# Mutating a nanobody against an archaeal pyridoxamine 5'-phosphate oxidase domain protein

The target is a pyridoxamine 5'-phosphate oxidase N-terminal domain-containing protein from Archaea.

Target sequence: MMPIGVKELFENSKLVSLGTADRDGNPNVVPIFWKKILDEDRIILLDNFMRATKENILQNKKVCLSFWDPDTEEAYKIKGDAIYHSKGPVYERGREFMLKKKNKSPRGVVEVIVTEIYTIKPGPDAGKRIA

Starting nanobody, numbered sequentially along the chain: QVQLVESGGGLVQTGDSLRLSCAASGRTDWISIMGWFRQAPGKERELVAAIKRYLGTTYYADFAKGRFTISRDNAKNMLYLRMSSLKPEDTAVYYCAADLWSNLEELIEDADYWGQGTQVTVSS

Modelled complex:
């Protein structure tokens, strides 16, 4: 269950960083602009241009999201399990969002099932798990 | 789809208070920011106030600060604007608006959903 402050900062951020890795652990990080909280435990990320990121998710479901507020220095890291959808109910939810904003359909939708949340705000609590 | 319906407008005297309501229906679960705008005759539509979904962070136009209060009841899908110390220059059609992104600039420039408006008239 995501804390309300994590939800607010996630939604306020223009982009979040998405980390993935292949089966051998080779890392990849990309910025994600098209993102939305689906519910208390799930986030969606829209795929328009993913290449290595999609390939990594299909090999290794473990992902990490990072985002921060440069003014307050609030910062969070979300770990989760990713599922790639090119059709079905989760895909259609992401498509609705993109159609409304840009009148376009995404190539796919990444569902992130949230497993762990950490604060990464500088200070004595940096790196602590908060959910 | 989201439908927004305003109510609570009317004719009042200078110095009176008035509360506007906006009922949101449909797929409201993704609305991240809502706001009130107004348009006086011959003028462009302008932001009055806005409120974000999760923490309830608010924004007010300068003319509204200290006189108007925006609030949101997410369980009832209601948006409110309490207006006090009303002046004739507050006479306008007031509109409820909503956006799927939690971004004030997007709400101002190109809100995803608009209500039909409610008239507020403040006499001398």
């Amino acid at each position: 269950m995501m804390p309300i402050g994590v939800k607010e900062l996630f939604e306020n951020s223009k982009l979040v960083s998405l980390g993935t890795a292949d089966r051998d652990g080779n890392p990849n990080v990309v910025p994600i602009f098209w993102k939305k909280i689906l519910d208390e435990d799930r986030i969606i990320l829209l795929d328009n241009f993913m290449r290595a990121t999609k390939e990594n998710i299909l090999q290794n479901k473990k992902v990490c999201l990072s985002f921060w507020d440069p003014d307050t220095e609030e910062a969070y890291k979300i770990k989760g399990d990713a599922i790639y959808h090119s059709k079905g109910p989760v895909y259609e939810r992401g498509r609705e969002f993109m159609l409304k904003k840009k009148n376009k359909s995404p190539r796919g939708v990444v569902e992130v099932i949230v497993t762990e949340i950490y604060t990464i705000k500088p200070g004595p609590d940096a790196g602590k798990r908060i959910a | 789809q989201v439908q927004l319906v305003e109510s609570g407008g009317g004719l009042v005297q200078t110095g009176d208070s008035l509360r506007l309501s906006c009922a949101a229906s449909g797929r409201t679960d993704w609305i991240s920011i809502m706001g009130w705008f107004r348009q006086a005759p011959g003028k462009e539509r302008e932001l009055v106030a806005a409120i974000k979904r999760y923490l309830g962070t608010t924004y007010y136009a300068d003319f509204a600060k200290g006189r108007f209060t925006i609030s949101r009841d997410n369980a009832k899908n209601m948006l409110y604007l309490r207006m006090s110390s009303l002046k004739p220059e507050d006479t306008a059609v007031y509109y409820c608006a909503a956006d799927l992104w939690s971004n004030l600039e997007e709400l101002i420039e190109d809100a995803d959903y608009w209500g039909q408006g409610t008239q507020v008239t403040v006499s001398s």

All structures and binding outcomes here are computed predictions, not measurements.

## Round 1: Y54R, L55Y, D110E and Y113L

Q: Is predicted binding lower or higher after the nanobody mutations Y54R, L55Y, D110E and Y113L?

A: Far lower than for the starting design, which remains the baseline. In that design, Y54 in CDR2 lies against the target's helix at I4, K7, E8 and E11, while L55 touches target I4 and E8. In CDR3, D110 grazes target K101 and Y113 rests on target K100. The variant has no reliable pose, so its contacts are unknown, and no single mutation can be blamed.

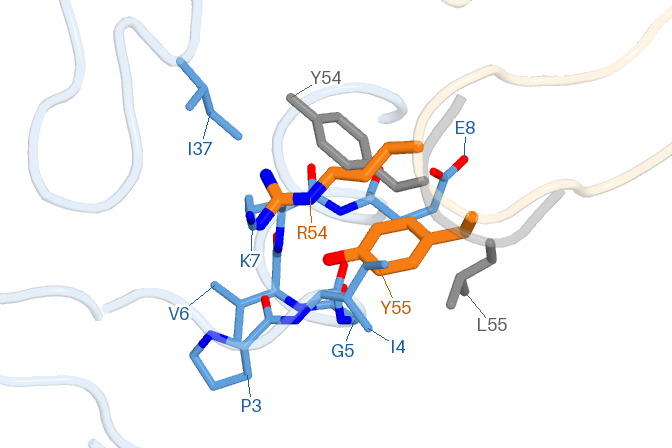
Y54R and L55Y, overlaid on the baseline pose near target I4, K7 and E8, with old side chains gray, new ones orange and target residues blue. Each close-up shows one of several predicted models, with close polar atoms joined by dashes; the text counts only contacts that most of the models share.

## Round 2: D29E, S32L, Y54P and D112E

Q: Is modelled binding enhanced by the D29E, S32L, Y54P and D112E variant?

A: No, it is greatly diminished, and the baseline stays. In CDR1, D29 forms a salt bridge with target R93, and S32 hydrogen-bonds to target E11 and K36. In CDR3, D112 pairs with target K101. Leucine lacks serine's hydroxyl, and proline removes Y54's aromatic ring while constraining the backbone. Either might hurt, but the model cannot place this variant with confidence.

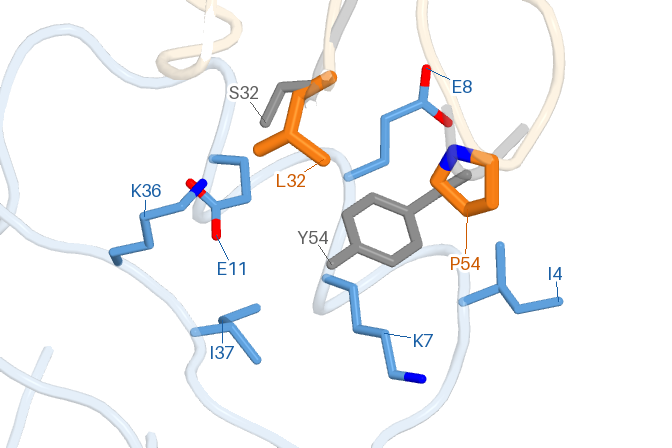
Y54P and S32L near target E8, E11 and K36.

## Round 3: L55F and S102M

Q: Would the L55F and S102M variant be a stronger or a weaker candidate for binding?

A: Much weaker, the prediction suggests, so neither mutation is kept. The baseline's S102, in CDR3, sits against target E11 and hydrogen-bonds to target N12, while L55 lies on target I4 and E8. Both replacements are bulkier and nonpolar, and may crowd this largely polar helix face. With no trustworthy pose, that remains an inference.

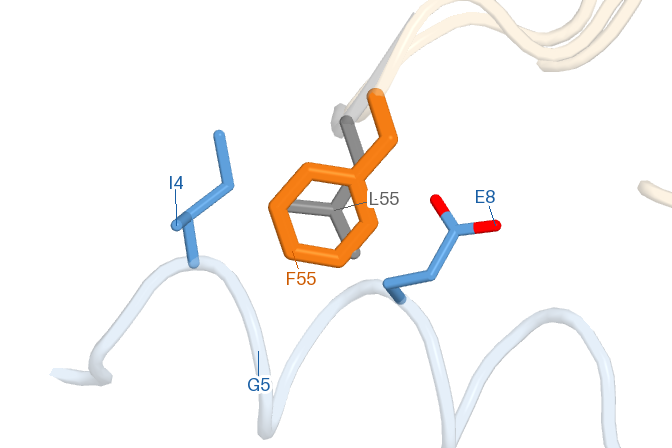
L55F beside target I4, G5 and E8.

## Round 4: D99F

Q: Is computed binding lower or higher after D99F?

A: Much lower, and the baseline is unchanged. The nanobody's D99, in CDR3, forms a salt bridge with target K101. Phenylalanine replaces that negative charge with a large hydrophobic ring, and no dependable pose emerges. This mutation comes alone, so the loss belongs to position 99, plausibly because the lysine loses a partner.

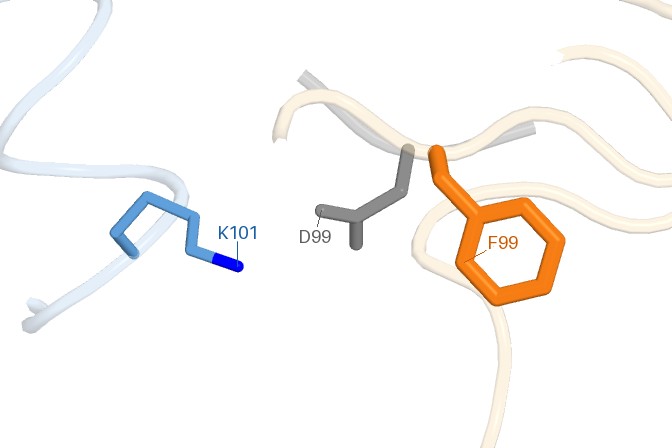
D99F next to target K101.

## Round 5: S32L, Y54H, D99L and Y113K

Q: Does the S32L, Y54H, D99L and Y113K variant enhance predicted binding?

A: No, it diminishes it sharply and is set aside without a reliable pose. D99L again removes the charge facing target K101, and Y113K puts a positive charge where tyrosine rested on target K100. S32L gives up a hydroxyl that bonds to target E11 and K36, while Y54H shrinks the ring on the target's helix. Their separate effects are unknown.

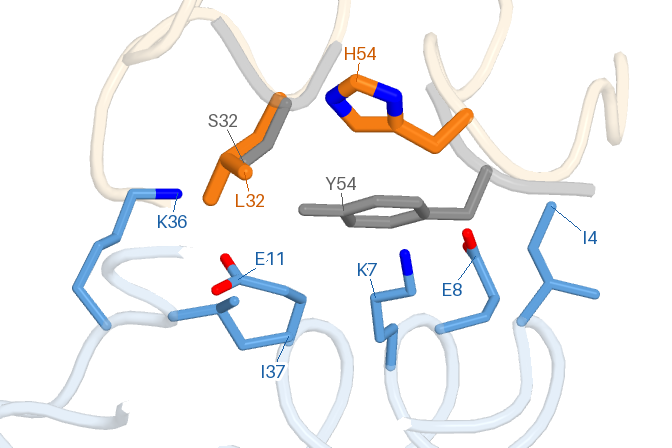
Y54H and S32L, overlaid on the baseline pose near target E8, E11 and K36.

## Round 6: D112E

Q: Would D112E make a stronger or a weaker candidate?

A: Far weaker, according to the model, so aspartate stays. The nanobody's D112 nestles against target K100 and K101, hydrogen-bonding through its backbone to the first and forming a salt bridge with the second. Glutamate keeps the charge and adds just one methylene, yet the binding pose becomes uncertain. Reach appears to matter here as well as charge.

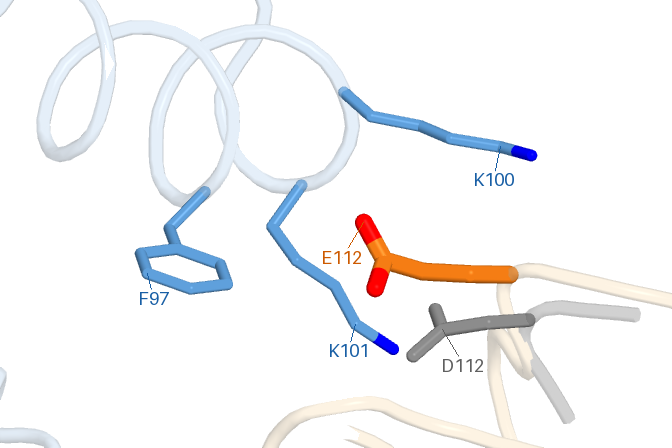
D112E near target F97, K100 and K101.

## Round 7: L55R and N103R

Q: Is predicted binding lower or higher after L55R and N103R?

A: Higher, and this variant becomes the baseline. R55 gives up leucine's contact with target I4, stays on target E8 and reaches target E74 for a salt bridge. A long, positive side chain plausibly suits this acidic patch. In CDR3, N103 only brushed target K14, whereas R103 lies near target K35, a like charge.

The nanobody's S102 also gains hydrogen bonds to the backbone of target E11 and N12, while its E106 loses a salt bridge with target K101. The new bridge to E74 is an appealing explanation, but neither arginine is tested alone.

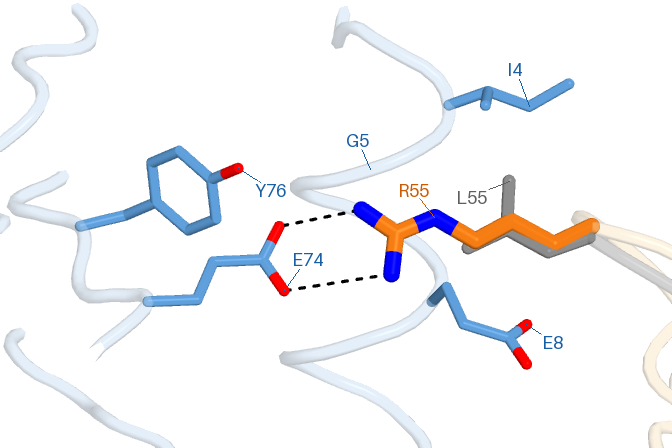
L55R with target I4, E8 and E74.

## Round 8: W30F

Q: Is modelled binding enhanced by W30F?

A: Yes, it is enhanced, and F30 joins the baseline. This CDR1 residue lies against target K36, L38, I44, R93 and F97, with a backbone hydrogen bond to K36. Phenylalanine keeps all of tryptophan's contacts, and the nanobody's Y54 now also touches target I37. The smaller ring may let the nanobody settle more comfortably, though the contacts at position 30 do not themselves explain the gain.

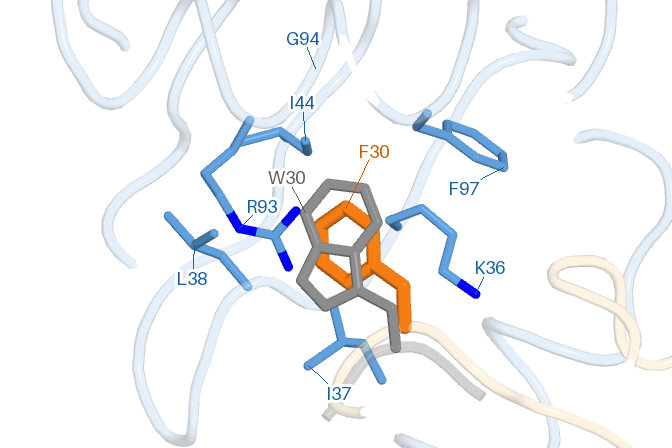
W30F among target K36, L38, I44, R93 and F97.

## Round 9: F30L and D110L

Q: Would the F30L and D110L variant be a stronger or a weaker candidate?

A: Much weaker in the prediction, so the baseline stands. The nanobody's D110 has no steady target contact at this stage, whereas F30 fits against target K36, L38, I44, R93 and F97. Leucine may offer too little flat surface for that site. However, the variant lacks a credible pose, and D110L could also disturb CDR3.

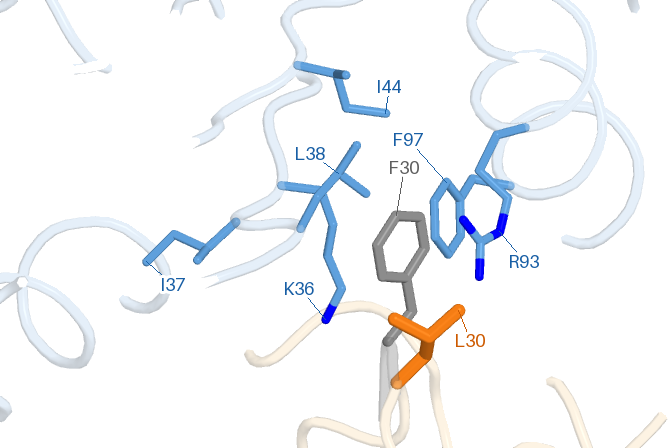
F30L near target K36, L38, R93 and F97.

## Round 10: K52T, R53K, T57I and S102G

Q: Is computed binding lower or higher after K52T, R53K, T57I and S102G?

A: Higher, and all four mutations enter the baseline. In CDR2, K52 hydrogen-bonded to target N12, while the shorter T52 touches and hydrogen-bonds to target E8. I57 presses on that glutamate, which threonine only skimmed, and K53 grazes it where arginine had no steady contact. G102 gives up serine's hydrogen bonds to target E11 and N12.

Nearby, the nanobody's W101 gains contact with target K35 and L46, and its R103 with target N12. CDR1 loses some contact, including D29's salt bridge with target R93. Smaller residues at 52 and 102 may let the loops sit closer, but the credit belongs to the group.

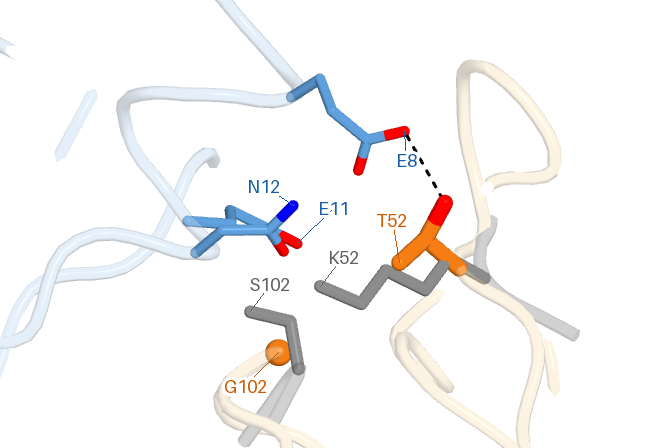
S102G and K52T beside target E8, E11 and N12.

## Round 11: D99Y

Q: Does D99Y enhance predicted binding?

A: No, it greatly diminishes it, and D99 is retained. The salt bridge with target K101 disappears, and tyrosine finds no steady contact in its place. The nanobody's D29 regains its bridge to target R93, but its W101 loses target L46 and its R103 loses a hydrogen bond to the backbone of target F33. Together with D99F and the variant containing D99L, this suggests that position 99 needs a small, negatively charged side chain.

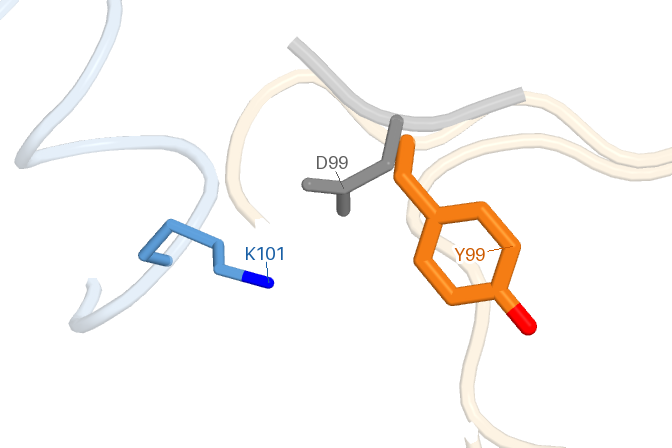
D99Y next to target K101.

## Round 12: T52D and Y54F

Q: Would the T52D and Y54F variant be a stronger or a weaker candidate?

A: Far weaker, the model indicates, and the baseline holds. D52 trades threonine's hydrogen bond with target E8 for one with target N12, and brings a negative charge close to that glutamate. F54 keeps tyrosine's contacts along the helix but loses target I37. The nanobody's D112 also loses its backbone hydrogen bond to target K100. Repulsion from E8 is a likely contributor, though the missing tyrosine hydroxyl may matter too.

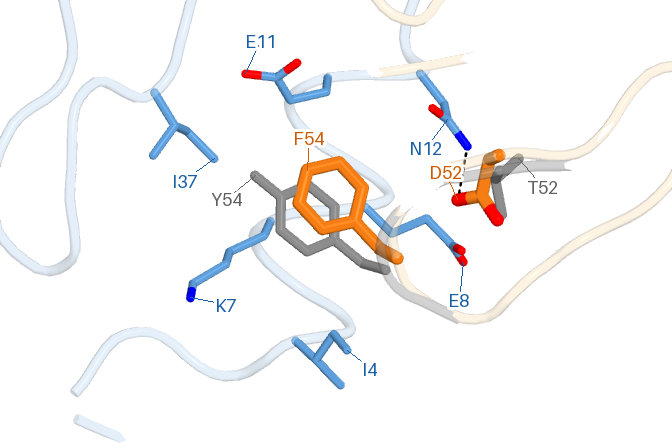
Y54F and T52D near target E8, N12 and I37.

## Round 13: Y54F, G102S, R103Y and D112E

Q: Is modelled binding lower or higher after Y54F, G102S, R103Y and D112E?

A: Much lower, so none is carried forward. F54 keeps tyrosine's packing this time, and S102 touches target E11 and N12 more fully than glycine. Y103 stays against target N12, S13 and K14, but hydrogen-bonds to the backbone of target S13, where arginine bonded to that of F33. E112 keeps the salt bridge with target K101 and loses the backbone hydrogen bond to target K100.

D112E is a suspect, given its result alone in round 6, but the other mutations are not cleared.

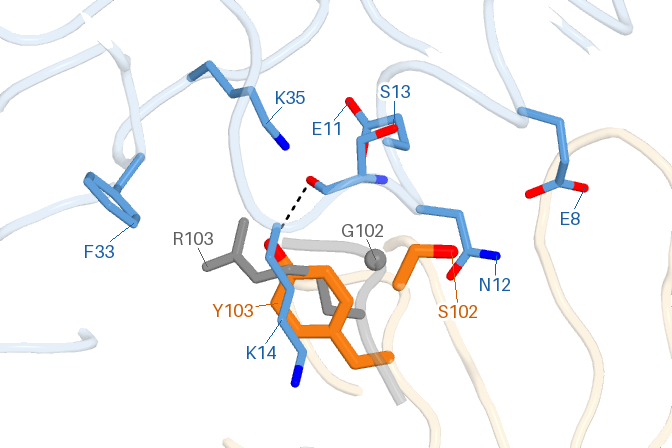
R103Y and G102S near target N12, S13, K14 and F33.

## Round 14: R27L and F30Y

Q: Is computed binding enhanced by the R27L and F30Y variant?

A: No, it is essentially unaltered, and the baseline stays. In CDR1, R27 forms a salt bridge with target E96 but also sits near the positive target R93. Leucine removes both attraction and repulsion, which may roughly cancel. Y30 reproduces phenylalanine's contacts with target K36, L38, R93 and F97, suggesting room for a hydroxyl.

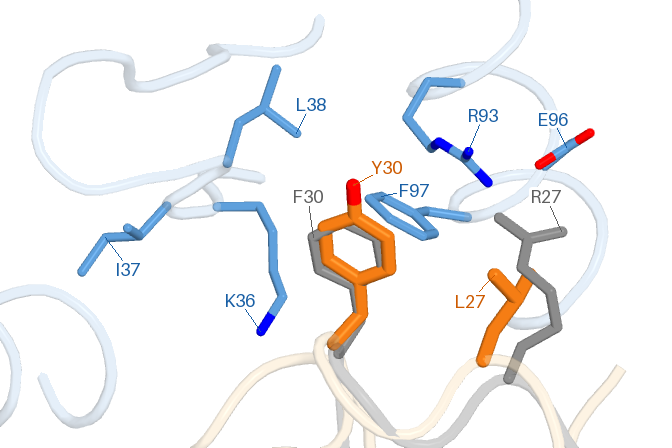
F30Y and R27L near target K36, R93, E96 and F97.

## Round 15: W101K and R103H

Q: Would the W101K and R103H variant be a stronger or a weaker candidate?

A: Far weaker, by prediction, and the baseline is kept. The nanobody's W101 spreads across target W34, K35, L46, F97 and K101. Lysine removes that broad ring and brings a positive charge toward the target's lysines, while histidine may fall short of R103's reach to the backbone of target F33. No reliable pose is found, and the two effects cannot be separated.

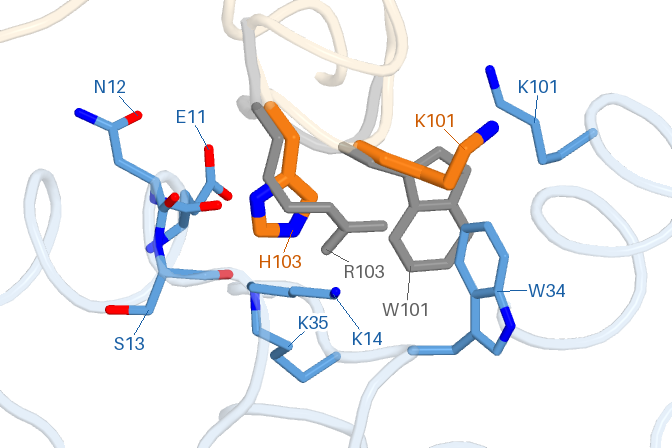
W101K and R103H, overlaid on the baseline pose near target K14, W34, K35 and K101.

## The resulting design

The best design is the baseline from round 10, carrying W30F, K52T, R53K, L55R, T57I, S102G and N103R. Its predicted binding is far better than the starting design's, and its interface is modelled with confidence.

Final sequence: QVQLVESGGGLVQTGDSLRLSCAASGRTDFISIMGWFRQAPGKERELVAAITKYRGITYYADFAKGRFTISRDNAKNMLYLRMSSLKPEDTAVYYCAADLWGRLEELIEDADYWGQGTQVTVSS

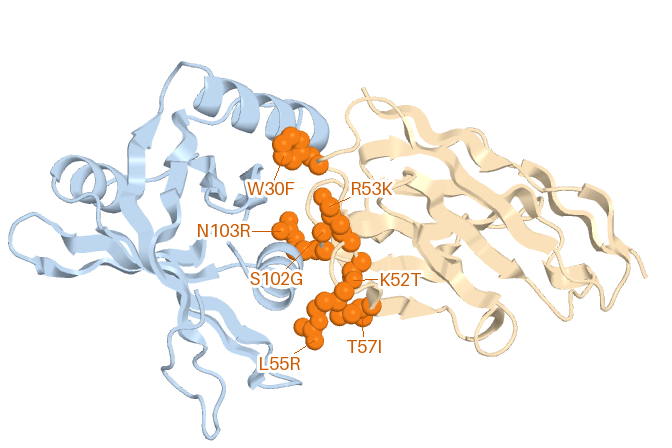
The whole final complex, with the target pale blue, the nanobody pale orange and side chains that differ from the start as orange spheres.

## What this target wants from a binder

The predictions favor aspartates at nanobody positions 99 and 112, facing target K101. These have the clearest support, since D99F, D99Y and D112E each cause a large predicted loss alone.

They also favor aromatic side chains on the target's nonpolar surfaces. At nanobody position 30, against target L38 and F97, phenylalanine outperforms tryptophan, and tyrosine appears tolerated. The nanobody's W101 covers target W34, L46 and F97, and its Y54 lies along the helix from target I4 to E11, although neither is tested in isolation.

Around target E8 and E74, the favored nanobody combination is a small, neutral hydrogen-bonding residue at 52, arginine at 55 and isoleucine at 57. Glycine at 102 and arginine at 103 accompany it near target N12. These choices are supported only in groups.

The predictions argue against removing the charge at 99 or lengthening the side chain at 112. More tentatively, they discourage an acid beside target E8, extra bulk at 102, and loss of the aromatic rings at 30, 54 and 101.